Editing a minibinder against a Bifidobacterium phage protein

Target sequence: MPSIASTAIQWINQHPPDGYTAHGSTPDPRPERYITVQRSGGVRDRYRDDAMLIVQVNAPTRSQAADTAEQVADLLLDMWQLPEIADVEIHSIADVSLNGPPVEHRYQITVEITTTT

Starting binder, 92 residues: DDDDREVVERLAALFEADLARLGEDLGITVTVEAADDGSIEVTFPFTKRELRVKFRITARRVRLIRDEGDEELLERLHRHEMRALLVVIRQQ

Computed backbone of the complex, before any changes:
């Protein structure tokens, strides 16, 4: 069964923001526009897996990273349409830009996705 | 408002405690501020690159903690956001 991180990557890539592709790790060579998804933790019991995912959006400008992060957060919320997804909850959207060198305009979404097991 | 700000300050204090310990290990002074707009700002003054993280907890979650006393939610947000910060730090 694919991981929840892989499921989220596939979901984003079916509906990508223009010019973006989501990846499980930073692509090499790095494009100007990309999204990464990784699992940071979560709690599993007999009936549910509550996964915490970290979704990062890199863009050519800070405002583009912010706008795209809002778009990606909305896209993640739509994952409720998948049969294995019980809930999707955005915890935060954060500016995590690096001042450089090199400058990276980057936003991070923390999202909790609950699947039934 | 003042009640909402108190919840944000409580969360910031939890981050400050953990991040002070991390800062000692890294040889830097990490600062944590509850900003006027209801966000939390964390600054890592790394030698080559300053990392500044600014995030906001949703108004709904603030109200759950404030009005319904959902202390488990506060602890869960703290734990999960600390893990998210560590991801960013590891990328340095």
């Amino acid at each position: 069964m694919p991981s929840i991180a892989s499921t989220a990557i596939q979901w984003i890539n079916q509906h990508p923001p223009d010019g973006y592709t989501a990846h499980g790790s930073t692509p090499d060579p790095r494009p100007e526009r990309y999204i990464t998804v990784q699992r940071s933790g979560g709690v599993r019991d007999r009936y549910r897996d509550d996964a915490m995912l970290i979704v990062q959006v890199n863009a050519p400008t800070r405002s583009q990273a912010a706008d795209t992060a809002e778009q990606v957060a909305d896209l993640l919320l739509d994952m409720w349409q998948l049969p294995e997804i019980a809930d999707v909850e955005i915890h935060s959207i954060a500016d995590v830009s690096l001042n450089g060198p090199p400058v990276e305009h980057r936003y991070q979404i923390t999202v909790e996705i609950t699947t039934t097991t | 408002d003042d009640d909402d700000r108190e919840v944000v300050e409580r969360l910031a204090a939890l981050f400050e405690a953990d991040l002070a310990r991390l800062g000692e290990d890294l040889g830097i002074t990490v600062t944590v501020e509850a900003a006027d707009d209801g966000s939390i700002e964390v600054t890592f003054p790394f030698t080559k690159r300053e990392l500044r993280v600014k995030f906001r907890i949703t108004a709904r979650r603030v109200r759950l903690i404030r009005d319904e006393g959902d202390e488990e939610l506060l602890e869960r947000l703290h734990r999960h956001e600390m893990r998210a910060l560590l991801v960013v730090i590891r990328q340095q």

The target was a Bifidobacterium phage protein, or possibly one domain of it. The site lay mainly on its strands, including E89 to D95 and residues between R106 and E112, along with the loop that follows D95 and a helix carrying E70. Every structure and binding outcome here was computed, and none was measured. Each variant was compared with the parent sequence, meaning the best design up to that point.

Binding strength for the R83N variant seemed, by prediction, level with the starting parent sequence. The start had no reliable placement on the target, and the new asparagine in binder helix 3 only grazed target S40. The edit was not kept.

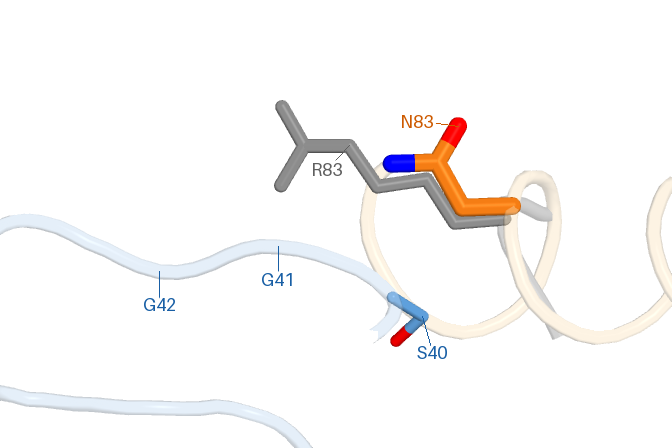
R83N near target S40, G41 and G42, with the old side chain gray, the new one orange and target residues blue. Each close-up shows one of several predicted models, with close polar atoms joined by dashes; a bond that most other predictions lack is treated as absent in the text.

R60G was probably a worse binder, going by the prediction. Glycine tends to loosen a helix, here binder helix 2, but neither version docked convincingly, so no contact explained the drop.

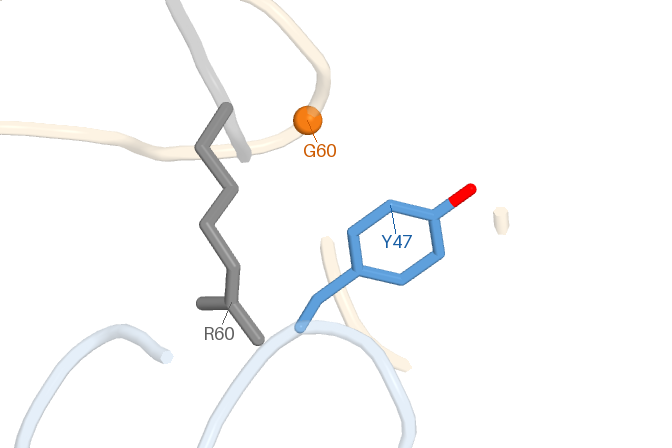
R60G near target Y47, with the old binder laid onto the new pose.

The binder bearing E81R/Q92L was predicted to stick less well than the parent sequence. These edits reversed a charge in helix 3 and made the last residue hydrophobic. The placement stayed uncertain, and neither edit could be blamed individually.

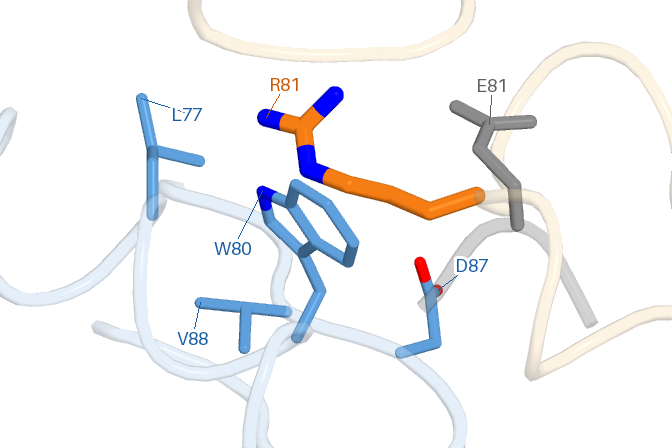
E81R near target L77, W80, D87 and V88, with the old binder laid onto the new pose.

With F55M, the binder was predicted to grip the target far better. It now had a well-defined pose, with the methionine on binder strand 3 resting against target A94. A flexible hydrophobic chain plausibly fitted where a rigid ring could not. This variant became the parent sequence.

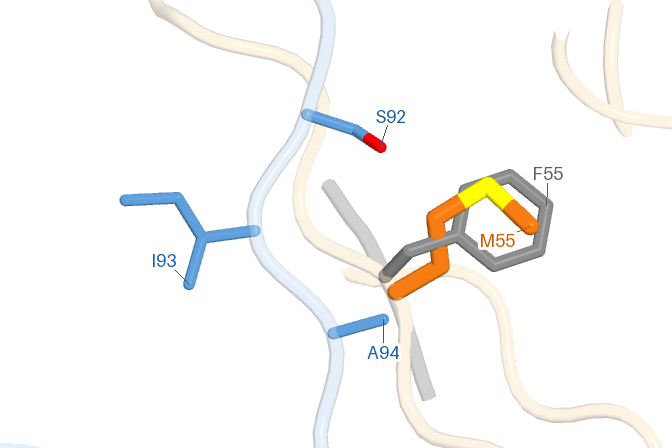
F55M beside target S92, I93 and A94.

R76K/R90A was expected to leave the binder about as potent as the parent sequence. Both edits were in helix 3. Lysine kept the arginine's contact with target M52 and its salt bridge to target E112, while binder position 90 made no lasting contact either way. Neither was carried forward.

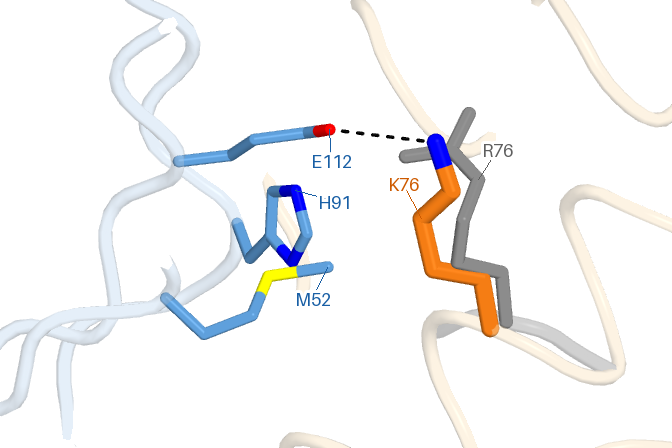
R76K with target M52, H91 and E112.

Where R56Q was made, predicted affinity was preserved. This strand 3 residue hydrogen bonded to target I93 backbone to backbone, which glutamine did just as arginine had. The side chain apparently mattered little, and the arginine stayed.

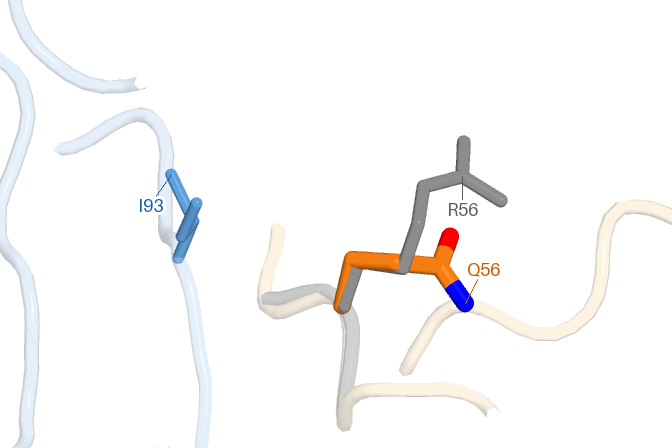
R56Q opposite target I93.

Computed binding strength for K54N/T58R was higher than for the parent sequence. Binder position 54 kept its backbone pairing with target D95. In the loop after strand 3, threonine 58 had touched target I90 and hydrogen bonded to its backbone. Arginine gave up that bond but lay against target I90 and H91, kept the backbone pairing with H91, and reached a salt bridge with target E70. Meanwhile, target E89 switched its salt bridge from binder R60 to R76. The E70 bridge was a plausible source of the gain, though the edits were never separated. Both joined the parent sequence.

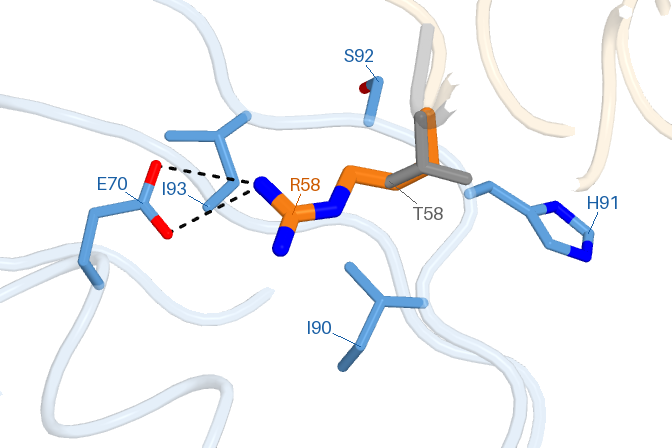
T58R with target E70 and I90 through I93.

Q91N came out as a probably weaker binder in the modelling. The glutamine at the end of binder helix 3 had hydrogen bonded to target Q56 and R106, whereas asparagine held on to nothing. It has the same amide but is one carbon shorter, so it presumably could not reach. Binder V87 also lost touch with target Q38, and a new contact between binder R58 and target I93 did not compensate.

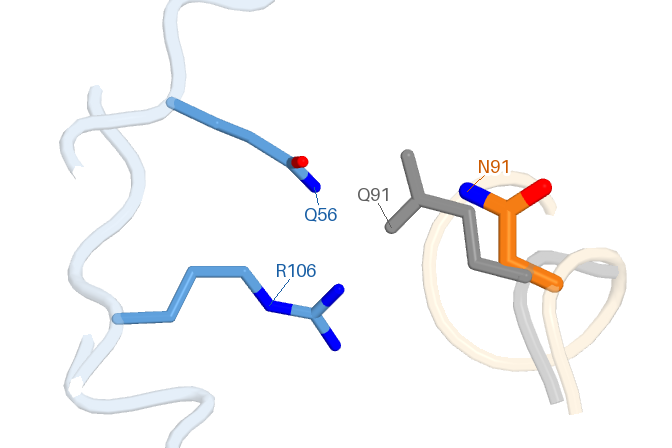
Q91N facing target Q56 and R106.

The binder bearing L51H/E81Y was predicted to stick far worse than the parent sequence. Binder L51, on strand 3, had only brushed target V96, S97 and L98, while binder E81 had lain against target T110 and hydrogen bonded to it and S92. The variant lost its defined pose altogether. A bulky ring replacing an acceptor suited to those hydroxyls could explain this, but the histidine may have contributed too.

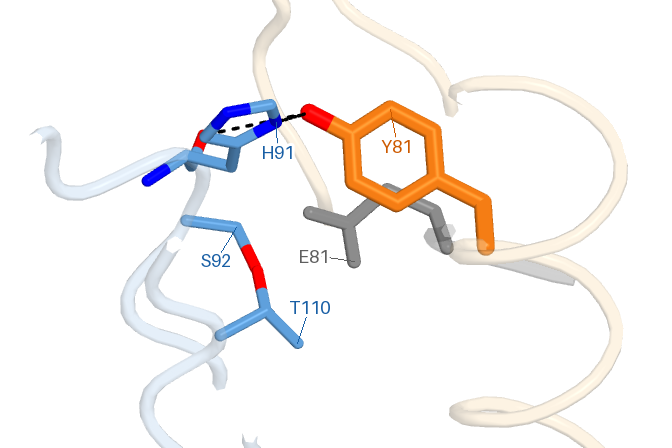
E81Y near target H91, S92 and T110.

With R61V, the binder gripped the target better in the prediction. Valine in helix 2 kept the arginine's contacts with target E89 and H91 but gave up its salt bridge to E89. Binder R60 regained its bridge to that glutamate, while binder R76 left it and settled against target M52. Perhaps too many arginines had been competing for one carboxylate. R61V entered the parent sequence.

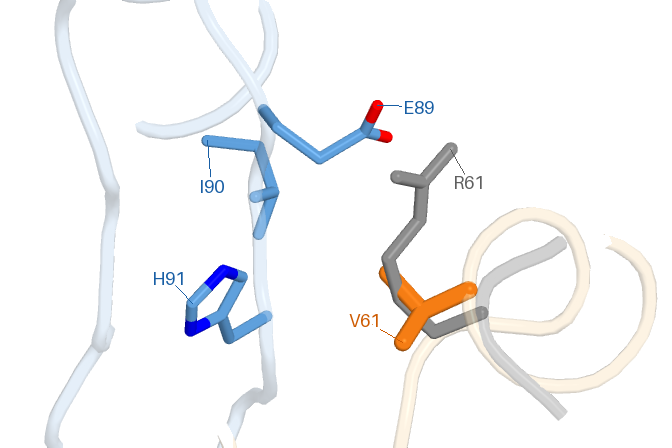
R61V beside target E89, I90 and H91.

Q92N left the binder about equally potent, as modelled. Either amide at the binder's last position just skimmed target L98. Binder R49 picked up a contact with L98, with no evident benefit, and the edit was set aside.

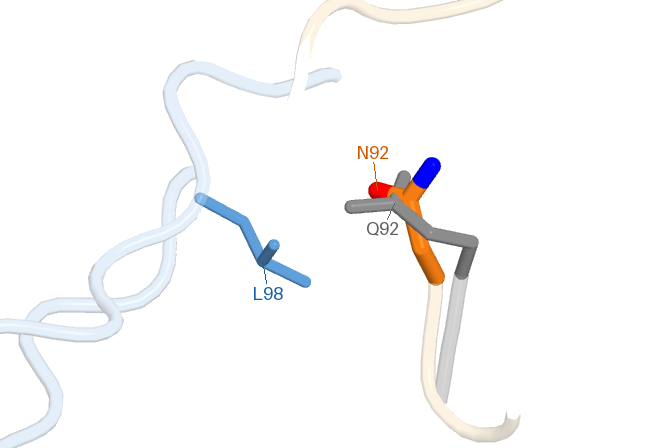
Q92N near target L98.

Where M55L was made, computed affinity held steady. Leucine kept the contact with target A94 and added one with S92, and the backbone of binder A84 gained a hydrogen bond to target Q108. Methionine was retained, but the tie suggested that another non-aromatic hydrophobic side chain could serve here.

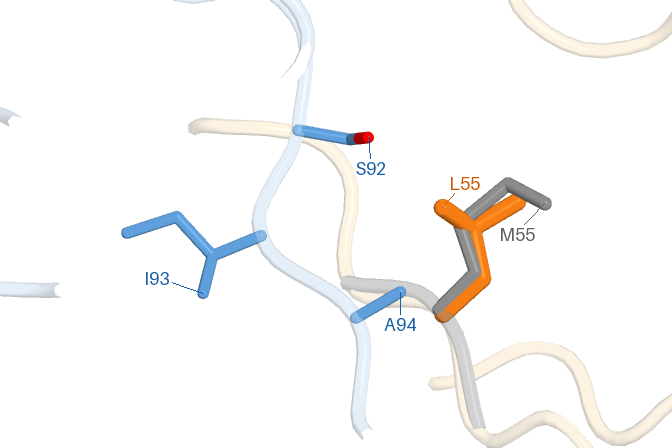
M55L beside target S92, I93 and A94.

Predicted binding strength for D2P/E41D seemed level with the parent sequence. These positions, in binder helix 1 and strand 2, did not engage the target before or after, and neither edit was kept.

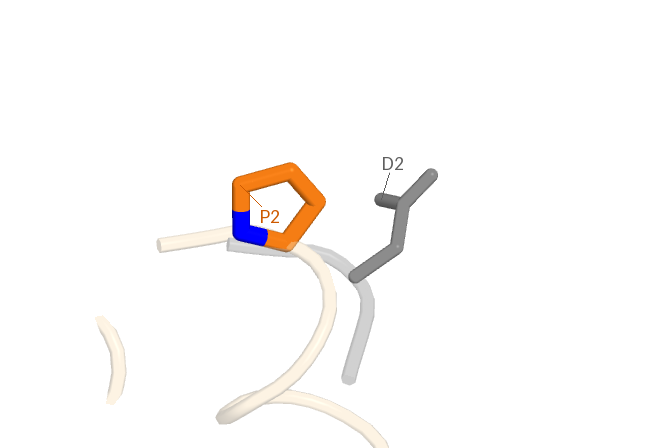
D2P, with no target residue close enough to draw.

V87R was probably a neutral change for computed binding. Like valine, the arginine in helix 3 rested on target Q38 and I54, and it added a hydrogen bond to Q38. Binder H80 also gained one to target S40. The cost of desolvating and ordering a long charged chain may have cancelled these gains, and valine stayed.

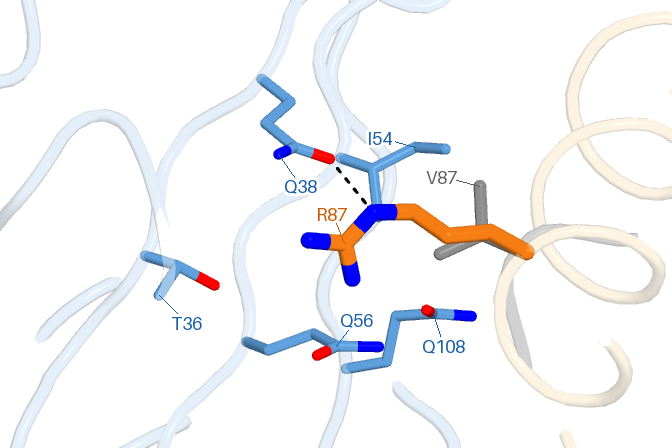
V87R among target T36, Q38, I54, Q56 and Q108.

The binder bearing L64R was expected to stick about as well as the parent sequence. A faint contact from helix 2 to target E89 became a salt bridge, but binder R60 already paired with that glutamate, so another partner may have been redundant. The edit was not adopted.

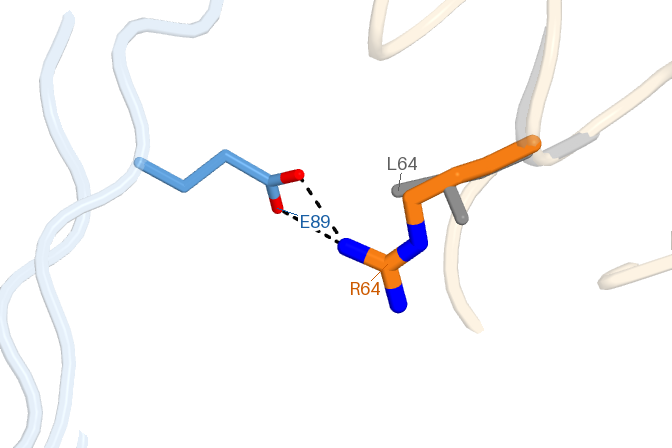
L64R near target E89.

With L73M, the modelled grip was about the same. Leucine in helix 3 had grazed target H91, and methionine grazed both H91 and E89. Such marginal contacts seemed to count for little, and leucine remained.

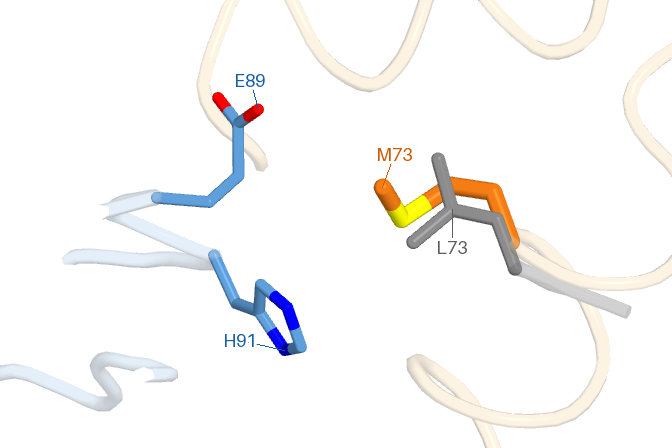
L73M near target E89 and H91.

V53H was predicted to make the binder far less potent than the parent sequence. The valine on strand 3 had sat against target V96, whereas histidine made only glancing contact with A94, D95 and V96. Binder N54 lost its backbone pairing with target D95, and binder M55 came off target A94. Binder R49 shifted its hydrogen bond from the backbone of target P101 to G100, and binder A84 gained one to target Q108. The larger, polar ring apparently pried this end of the strand pairing apart.

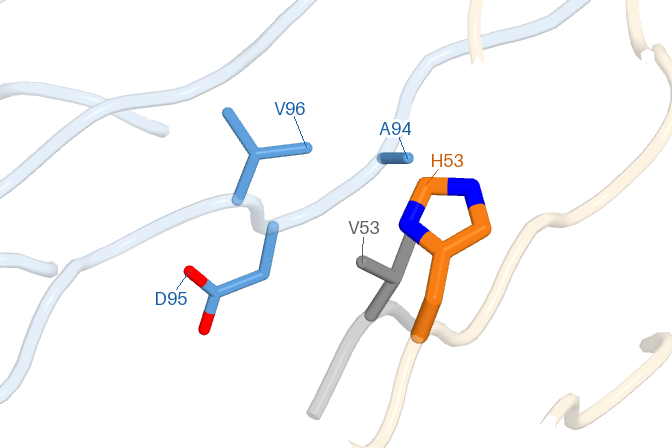
V53H beside target A94, D95 and V96.

Where E68R was made, expected affinity was unchanged. This helix 2 position had no persistent contact with the target with either charge, and the glutamate stayed.

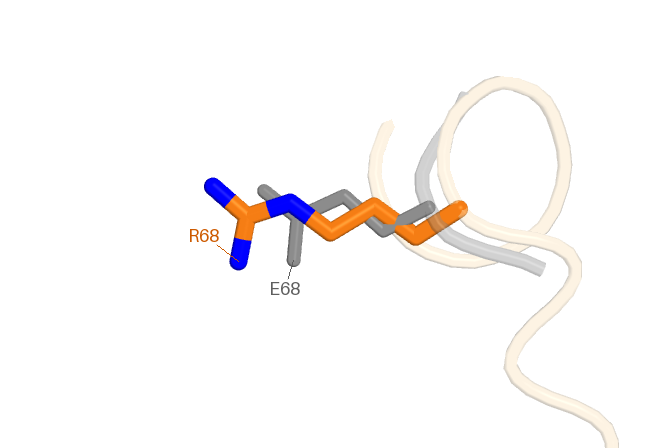
E68R, with no target residue within drawing range.

Computed binding strength for M55Y/I57Q was far lower than for the parent sequence. Both edits lay on strand 3, where M55 had rested on target A94 and I57 had lightly touched target H91 and S92. The variant could no longer be placed reliably. An aromatic residue at 55 echoed the starting phenylalanine, but the polar glutamine at 57 could also have been responsible.

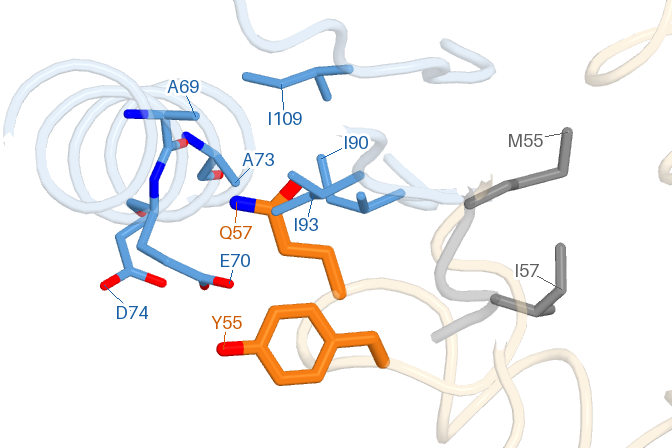
M55Y/I57Q laid onto the earlier design's pose, near target E70, A73, I90 and I93.

The best design overall carried K54N/F55M/T58R/R61V. It had a confidently modelled interface and was predicted to bind far better than the start.

Final sequence: DDDDREVVERLAALFEADLARLGEDLGITVTVEAADDGSIEVTFPFTKRELRVNMRIRARVVRLIRDEGDEELLERLHRHEMRALLVVIRQQ

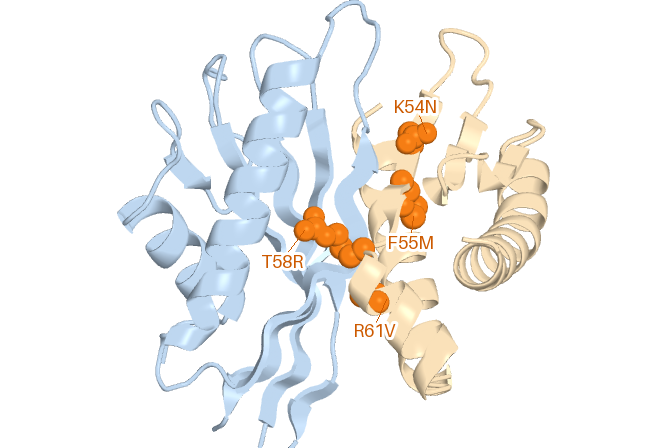
The final complex, with the target pale blue, the binder pale orange and side chains that differ from the start as orange spheres.

For this target, the predictions favored a binder strand paired along the target's H91 to D95 stretch, with the backbones of binder positions 54, 56 and 58 bonding to target D95, I93 and H91. The side chains in between looked decisive: valine at 53 against target V96, and methionine or leucine at 55 against target A94. Just past the strand, the favored arrangement had arginine at 58 reaching target E70, arginine at 60 pairing with target E89, and a compact valine at 61.

Binder helix 3 supplied the other half of the modelled interface. It favored arginine or lysine at 76 for target E112, and a full-length glutamine at 91 for target Q56 and R106. Binder E81 bonded to target S92 and T110, though it was never edited alone. Binder H80, nestled among target M52, H91, T110 and V111, was never varied, nor were L77, A84 and V88, which added hydrophobic contact.

The predictions argued against rings at binder positions 53 and 55, against shortening 91, and more tentatively against replacing E81 or putting glycine at 60. Another arginine near target E89, extra hydrogen bonds around binder 87 and edits away from the interface brought no predicted gain.